# Tuning a minibinder against an archaeal VapC toxin

The target was a VapC family toxin from a type II toxin-antitoxin system of a Candidatus Bathyarchaeota archaeon. Its binding site was a helical surface mixing charged and hydrophobic side chains, bordered by loops and the N-terminal tail.

Target sequence: MLARPLLADRDRILVDVNCLAIFLVEDHPGHLCVARELERGLSGHFIPLVLDVVPMRAYWIMTRQWDCDSSQSEKALRHFLDAYPLVEYCPVSKMVLHRAFDLARELHHDPYDTTYLAGALEYRASGIMTTDTDFRRLCRPEHLDYVNPVPPRVLERFAGWRSHPEDSRK

Starting minibinder, 79 residues: MSEAELAKAAAKGFYSEENAELLKKDPDAFAERFREFMKSPEGGKIAEEYKKIAGDSEEAFEAFYYAMLHFFYKLIAER

This is the structural model for those sequences.
Amino acid sequence: MLARPLLADRDRILVDVNCLAIFLVEDHPGHLCVARELERGLSGHFIPLVLDVVPMRAYWIMTRQWDCDSSQSEKALRHFLDAYPLVEYCPVSKMVLHRAFDLARELHHDPYDTTYLAGALEYRASGIMTTDTDFRRLCRPEHLDYVNPVPPRVLERFAGWRSHPEDSRK
Amino acid sequence: MSEAELAKAAAKGFYSEENAELLKKDPDAFAERFREFMKSPEGGKIAEEYKKIAGDSEEAFEAFYYAMLHFFYKLIAER
């Protein structure tokens, strides 16, 4: 195992909402892949950056798209907020929003996705951790690393996935 | 056993209050102690099963370590 870099030398990696949500939901098909990569950052091998609105968006995905139990989802998110002091929370500022719309126009892409690109640039990230394969193209002209911890055969199982209803009654 | 089940088993088998404290104080020493656990009789059984799934490379071991570490933190949180 590689030694942890000094704090000043660590890469700064912006974590997309899908990776955060998958990290928090053990039965998701991508959980192991995402969890082991994010644990590298949580252990000090890189600085995970999280846009400040992303945890609540992760809650929406978990509860509305995946049918996860809302009480358990809140508990998991609160624990994440408190347990990982190396995570840096970054505001979606006015400047990030302006940059997101500029990038959306330049790249002919949804400004929701270019918000992550803009945040990465504004907060000096070297890369974006995401399961959204569109970011392979979006990151390249901005010289950002595209970090997708989930291989294609596992990604194929994501569409339409929901937590099992009986498991949600725990 | 799946990779996730093996990582959970490794985290459970390695878990102790001493190792949880070591993780806080010296994560590099924690990682080295886990490497020794995977050579022990108990951990070695898990390592053999994992090798059948993921092979015997250092990259495979590092992936397993971070999977185990994830579940180790969950055990800390459940206390």

All structures and binding effects were computed with a model, not measured.

The starting binder relied mostly on helix 5. Its Tyr66 lay against target Arg36, Glu39, Arg40 and His45, while its His70 nestled among target Phe23, His31, Ala35 and Glu39. The beginning of that helix held target Met1, and binder helix 1 reached target Glu26 and Leu32. Each mutant was made from the running best, and every swap names a binder position.

## 1. F61I/H70R/A77L

The F61I/H70R/A77L mutant scored far below the starting design. Binder Phe61 had rested on target Met1, binder Ala77 on target His79, and binder His70 had hydrogen-bonded to target His31. Afterward, the binder could not be placed reliably. A long arginine may have fitted poorly in the niche occupied by histidine's compact ring, but the other swaps could also have been responsible.

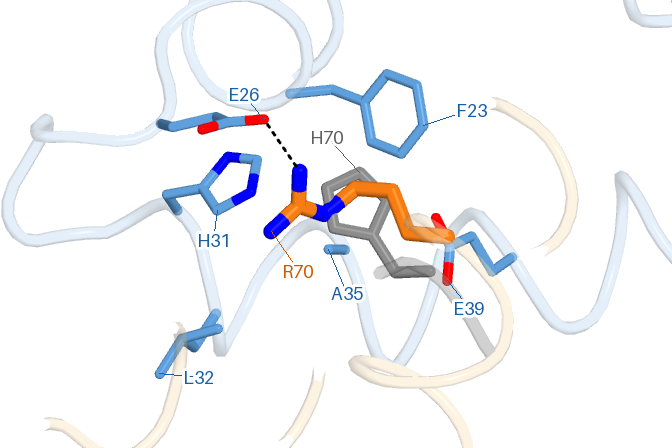
H70R near target Phe23, His31, Ala35 and Glu39, with the old side chain gray, the new one orange and target residues blue. Each close-up shows one of several predicted models, with close polar atoms joined by dashes; the discussion ignores those that don't recur across predictions.

## 2. R35A/A63S/F71I

Together, R35A/A63S/F71I were predicted to destabilize the complex severely. Binder Arg35 and Ala63 had only grazed target Met1 and Arg36, respectively, whereas binder Phe71 had leaned on target Glu26. No trustworthy bound arrangement emerged. Trading a flat ring for branched isoleucine might have spoiled the packing, though that swap was not isolated.

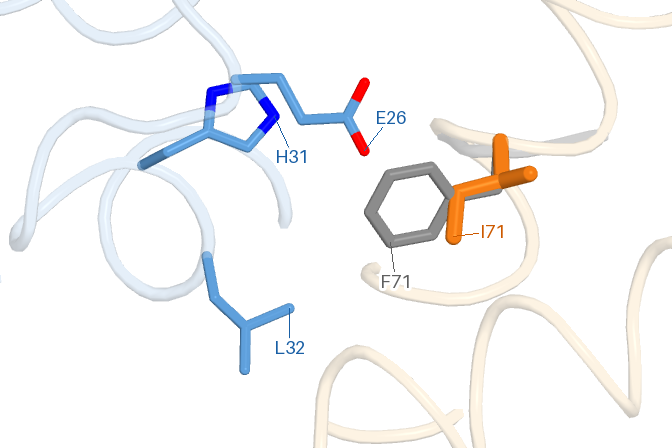
F71I overlaid on the earlier pose, beside target Glu26, His31 and Leu32.

## 3. R35I

With R35I alone, predicted affinity decreased sharply. Binder Arg35, in helix 3, had hardly reached target Met1, so its contacts did not explain why the binding mode became uncertain. Perhaps arginine supported the binder's own fold. The result also made R35A a suspect in the previous mutant.

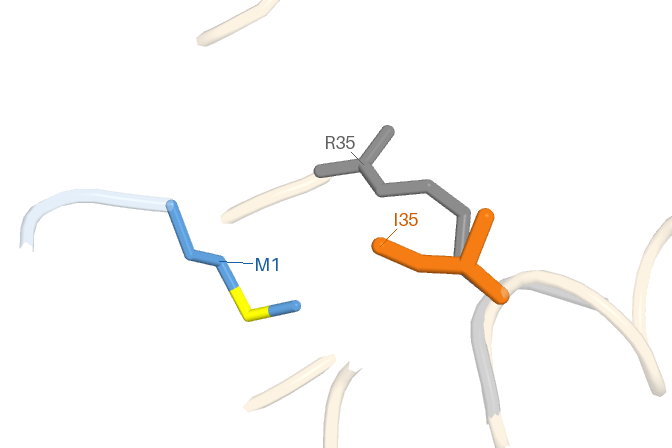
R35I superimposed on the earlier pose, near target Met1.

## 4. D28H/A63K/A77L

The combination D28H/A63K/A77L was expected to hurt badly. Binder Asp28 and Ala63 had sat at the fringes of target Arg4 and Arg36, and binder Ala77 against target His79. The mutant had no dependable placement. Removing an acid and adding a lysine near arginines may have been electrostatically unfavorable, or leucine may have crowded the target histidine. The starting design remained the running best.

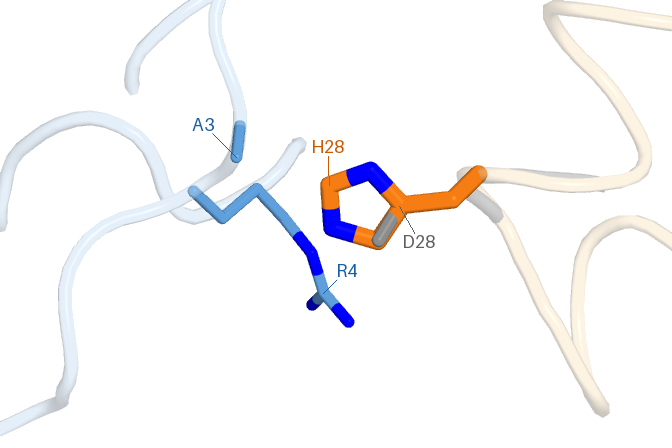
D28H laid onto the earlier pose, with target Ala3 and Arg4.

## 5. Y73H

The single swap Y73H was predicted to stabilize the complex greatly. In helix 5, binder Tyr73 had simply rested against target Glu39. Histidine instead hydrogen-bonded to that glutamate and packed against target Tyr84. Its shorter ring probably placed a donor at a suitable distance from the carboxylate while still offering a flat packing surface. This mutant became the running best.

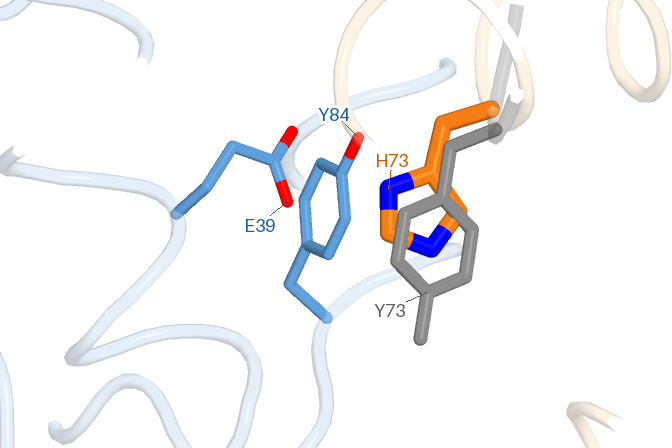
Y73H with target Glu39 and Tyr84.

## 6. A67L

Adding A67L gave a mutant that scored below the running best. Binder Ala67 had scarcely met target Leu32 and Arg36, and leucine packed against both. Elsewhere, binder Ala4 gained target Leu32, but binder Lys8 lost its salt bridge to target Glu26. Binder Tyr65 shifted from target Met1 to Leu2, and the hydrogen bond to the target Met1 backbone passed from binder Glu58 to Glu62. In this background, the rearrangement apparently cost more than the added packing returned.

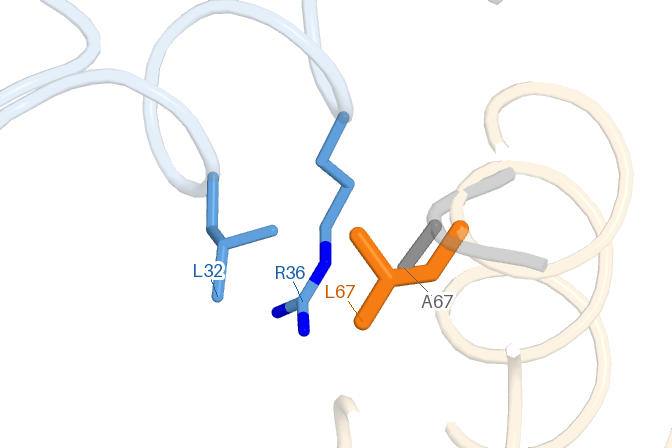
A67L beside target Leu32 and Arg36.

## 7. E62D

E62D was predicted to be harmless, leaving the design about level with the running best. Binder Glu62 had touched target Met1 and hydrogen-bonded to the backbone of target Leu2. Aspartate, one methylene shorter, kept only the packing, suggesting that this bond to the tail contributed little. The swap was not carried forward.

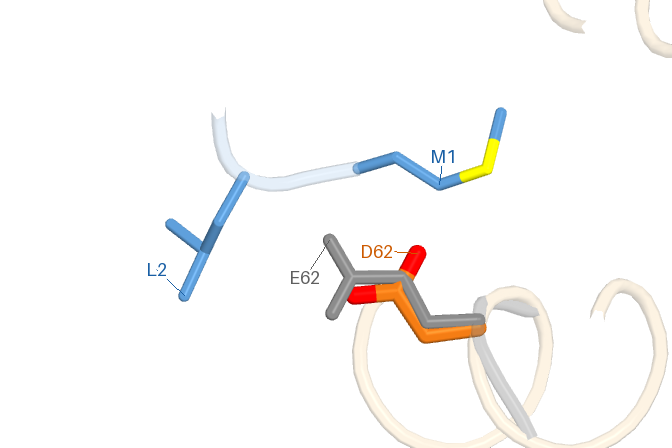
E62D next to target Met1 and Leu2.

## 8. A31M/R35H/L69F

For A31M/R35H/L69F, predicted affinity decreased steeply. Two marginal contacts became fuller: binder Met31 settled on target Met1, and binder Phe69 on target Glu39 and Ser43. Binder His35 stayed as peripheral as the arginine had been, and binder Glu58 lost its bond to the target Met1 backbone. Covering polar groups with phenylalanine may have carried a desolvation cost, although replacing binder Arg35 was again a possible cause.

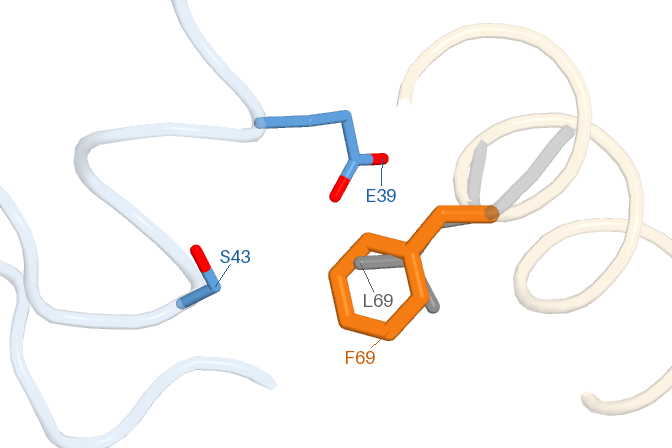
L69F with target Glu39 and Ser43.

## 9. E3M/A67M/L69I

The swaps E3M/A67M/L69I were predicted to be very harmful. Binder Glu3 had formed a salt bridge with target Arg36, whereas methionine found no lasting partner. Binder Met67 pressed against target Leu32 and Arg36, and binder Ile69 against target Glu39. As with A67L, binder Lys8 and Glu58 lost their polar links to the target. New hydrophobic contact seemingly failed to compensate for lost charge pairing, though no single swap could be blamed.

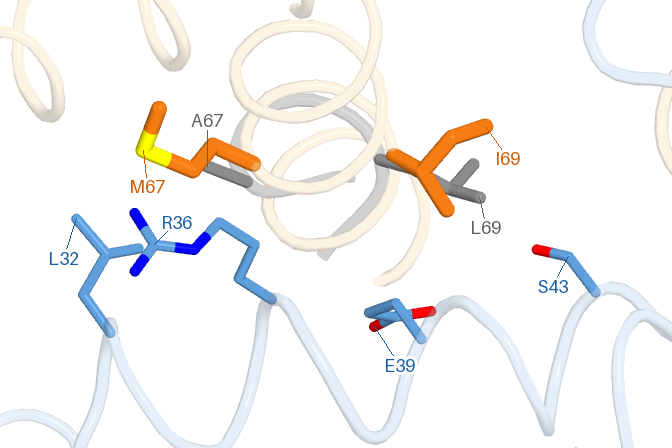
A67M and L69I among target Leu32, Arg36, Glu39 and Ser43.

## 10. A67R/K74Y/A77P

A67R/K74Y/A77P scored far below the running best. With no credible bound structure, the causes could only be inferred. Binder Arg67 would have brought positive charge near target Arg36, and binder Tyr74 could not retain lysine's salt bridge to target Glu26. Proline, lacking a backbone NH, might have distorted helix 5 where binder Ala77 had met target His79.

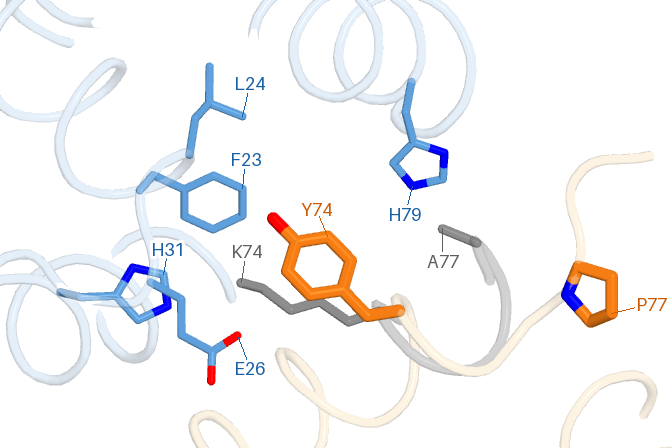
K74Y and A77P overlaid on the earlier pose, near target Phe23, Glu26, His31 and His79.

## 11. K8R/F71H/H73R

Introducing K8R/F71H/H73R was expected to hurt considerably. Binder Lys8 and Phe71 had both engaged target Glu26, and neither replacement held a steady contact. Binder Arg73 made a salt bridge to target Glu39 but gave up histidine's packing on target Tyr84. Binder Ala77 also parted from target His79. A new charge pair was apparently too little to offset these combined losses.

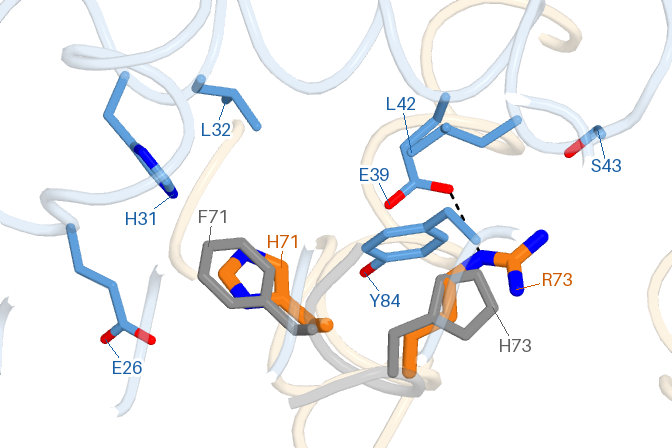
H73R and F71H with target Glu26, Leu32, Glu39 and Tyr84.

## 12. R35H/L69W/F71I

The R35H/L69W/F71I swaps were predicted to destabilize the complex strongly, and the binder's position was left unresolved. Binder Leu69 had only skimmed target Glu39 and Ser43, so tryptophan may have been too bulky for that polar edge. However, the mutant also lacked binder Arg35 and the Phe71 ring that had rested on target Glu26, so the effects could not be separated.

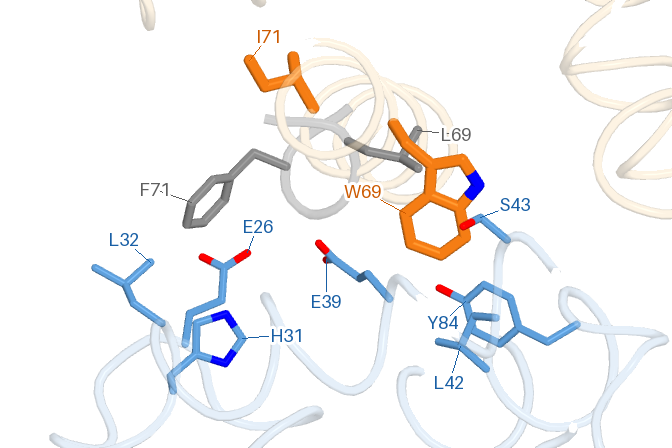
L69W and F71I superimposed on the earlier pose, near target Glu26, Leu32, Glu39 and Ser43.

## 13. A63G/Y66F/A67L

With A63G/Y66F/A67L, predicted affinity increased. Binder Phe66 lost tyrosine's hydrogen bond to target His45 but packed against that residue and target Leu2, while retaining target Arg36, Glu39 and Arg40. Binder Leu67 lay on target Leu32, and binder Gly63, like alanine, only brushed target Arg36.

Contacts along the tail shifted too: binder Ala31 and Phe61 gained target Leu2, and binder Asp28 bonded to the target Arg4 backbone. The polar links from binder Lys8 and Glu58 were again lost. Because A67L alone had been unfavorable, the smaller neighbors may have let leucine fit better, or simply outweighed its cost. All three swaps entered the running best.

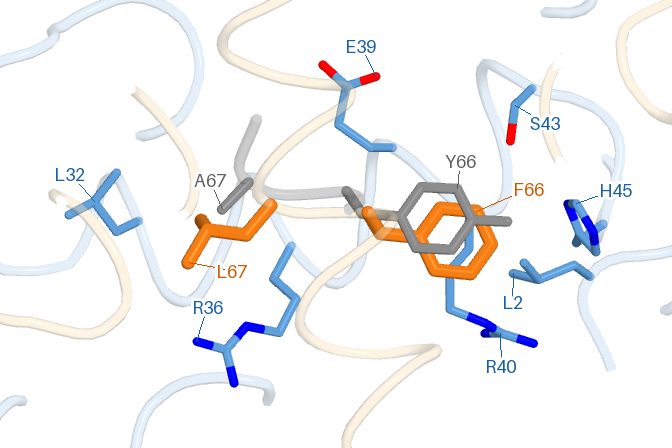
Y66F and A67L among target Leu2, Leu32, Arg36, Glu39, Arg40 and His45.

## 14. F66Q

F66Q was predicted to be highly harmful. Binder Phe66 had spanned target Leu2, Arg36, Glu39, Arg40 and His45, and with glutamine no convincing complex was found. Charged side chains have hydrocarbon stems that can cradle a ring, and a flexible, polar amide probably could not supply the same broad surface.

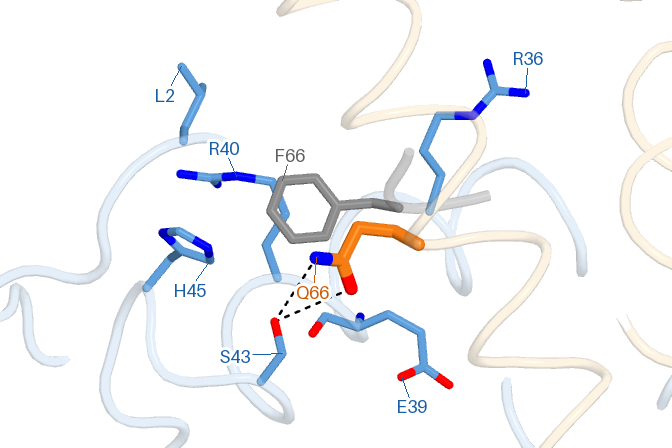
F66Q laid onto the earlier pose, with target Leu2, Arg36, Glu39, Arg40 and His45.

## 15. A4K

The helix 1 swap A4K was expected to help. Binder Ala4 had touched target Leu32. Lysine preserved that contact and reached target Glu26, forming both a salt bridge and a hydrogen bond to its backbone. Binder Lys8 regained its bridge to the same glutamate and binder Leu67 met target Arg36, although binder Lys74 lost packing on target Glu26 and a hydrogen bond to target His31. Lysine's greasy stem and charged tip likely suited the adjacent leucine and acid. The swap was kept.

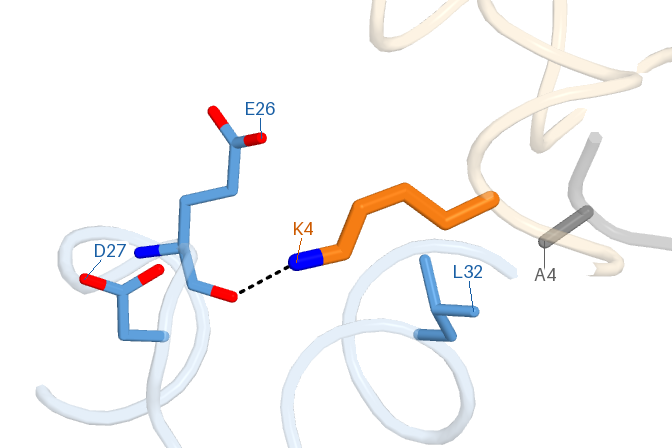
A4K beside target Glu26, Asp27 and Leu32.

## The resulting design and what the target wanted

The overall best carried A4K/A63G/Y66F/A67L/Y73H and scored far above the start, with a confidently predicted interface.

Final sequence: MSEKELAKAAAKGFYSEENAELLKKDPDAFAERFREFMKSPEGGKIAEEYKKIAGDSEEAFEGFYFLMLHFFHKLIAER

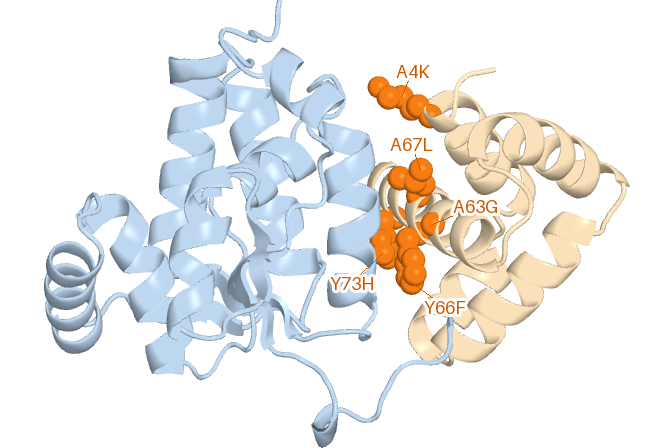
The whole final complex, with the target pale blue, the binder pale orange and side chains differing from the start as orange spheres.

The predictions favored rings along binder helix 5: an aromatic at 66 against target Arg36, Glu39 and Arg40, histidine at 70 bonding to target His31 and Glu39, and histidine at 73 linking target Glu39 and Tyr84. Binder Phe71 and Leu67 covered target Leu32, though that binder leucine was favored only alongside Gly63 and Phe66.

Around this core, they favored complementary charges: binder lysines at 4, 8 and 74 for target Glu26, and binder acids at 3 and 28 for target Arg36 and Arg4. Binder Ala31, Glu62 and Tyr65 held the target's tail, with aspartate tolerated at 62.

The clearest things to avoid in the binder were glutamine at 66 and isoleucine in place of Arg35. Replacing Leu69, His70, Phe71 or Ala77 was also disfavored, but only in combined swaps. Extra bulk deserved caution, since added packing often came with lost polar contacts elsewhere and lower predicted affinity.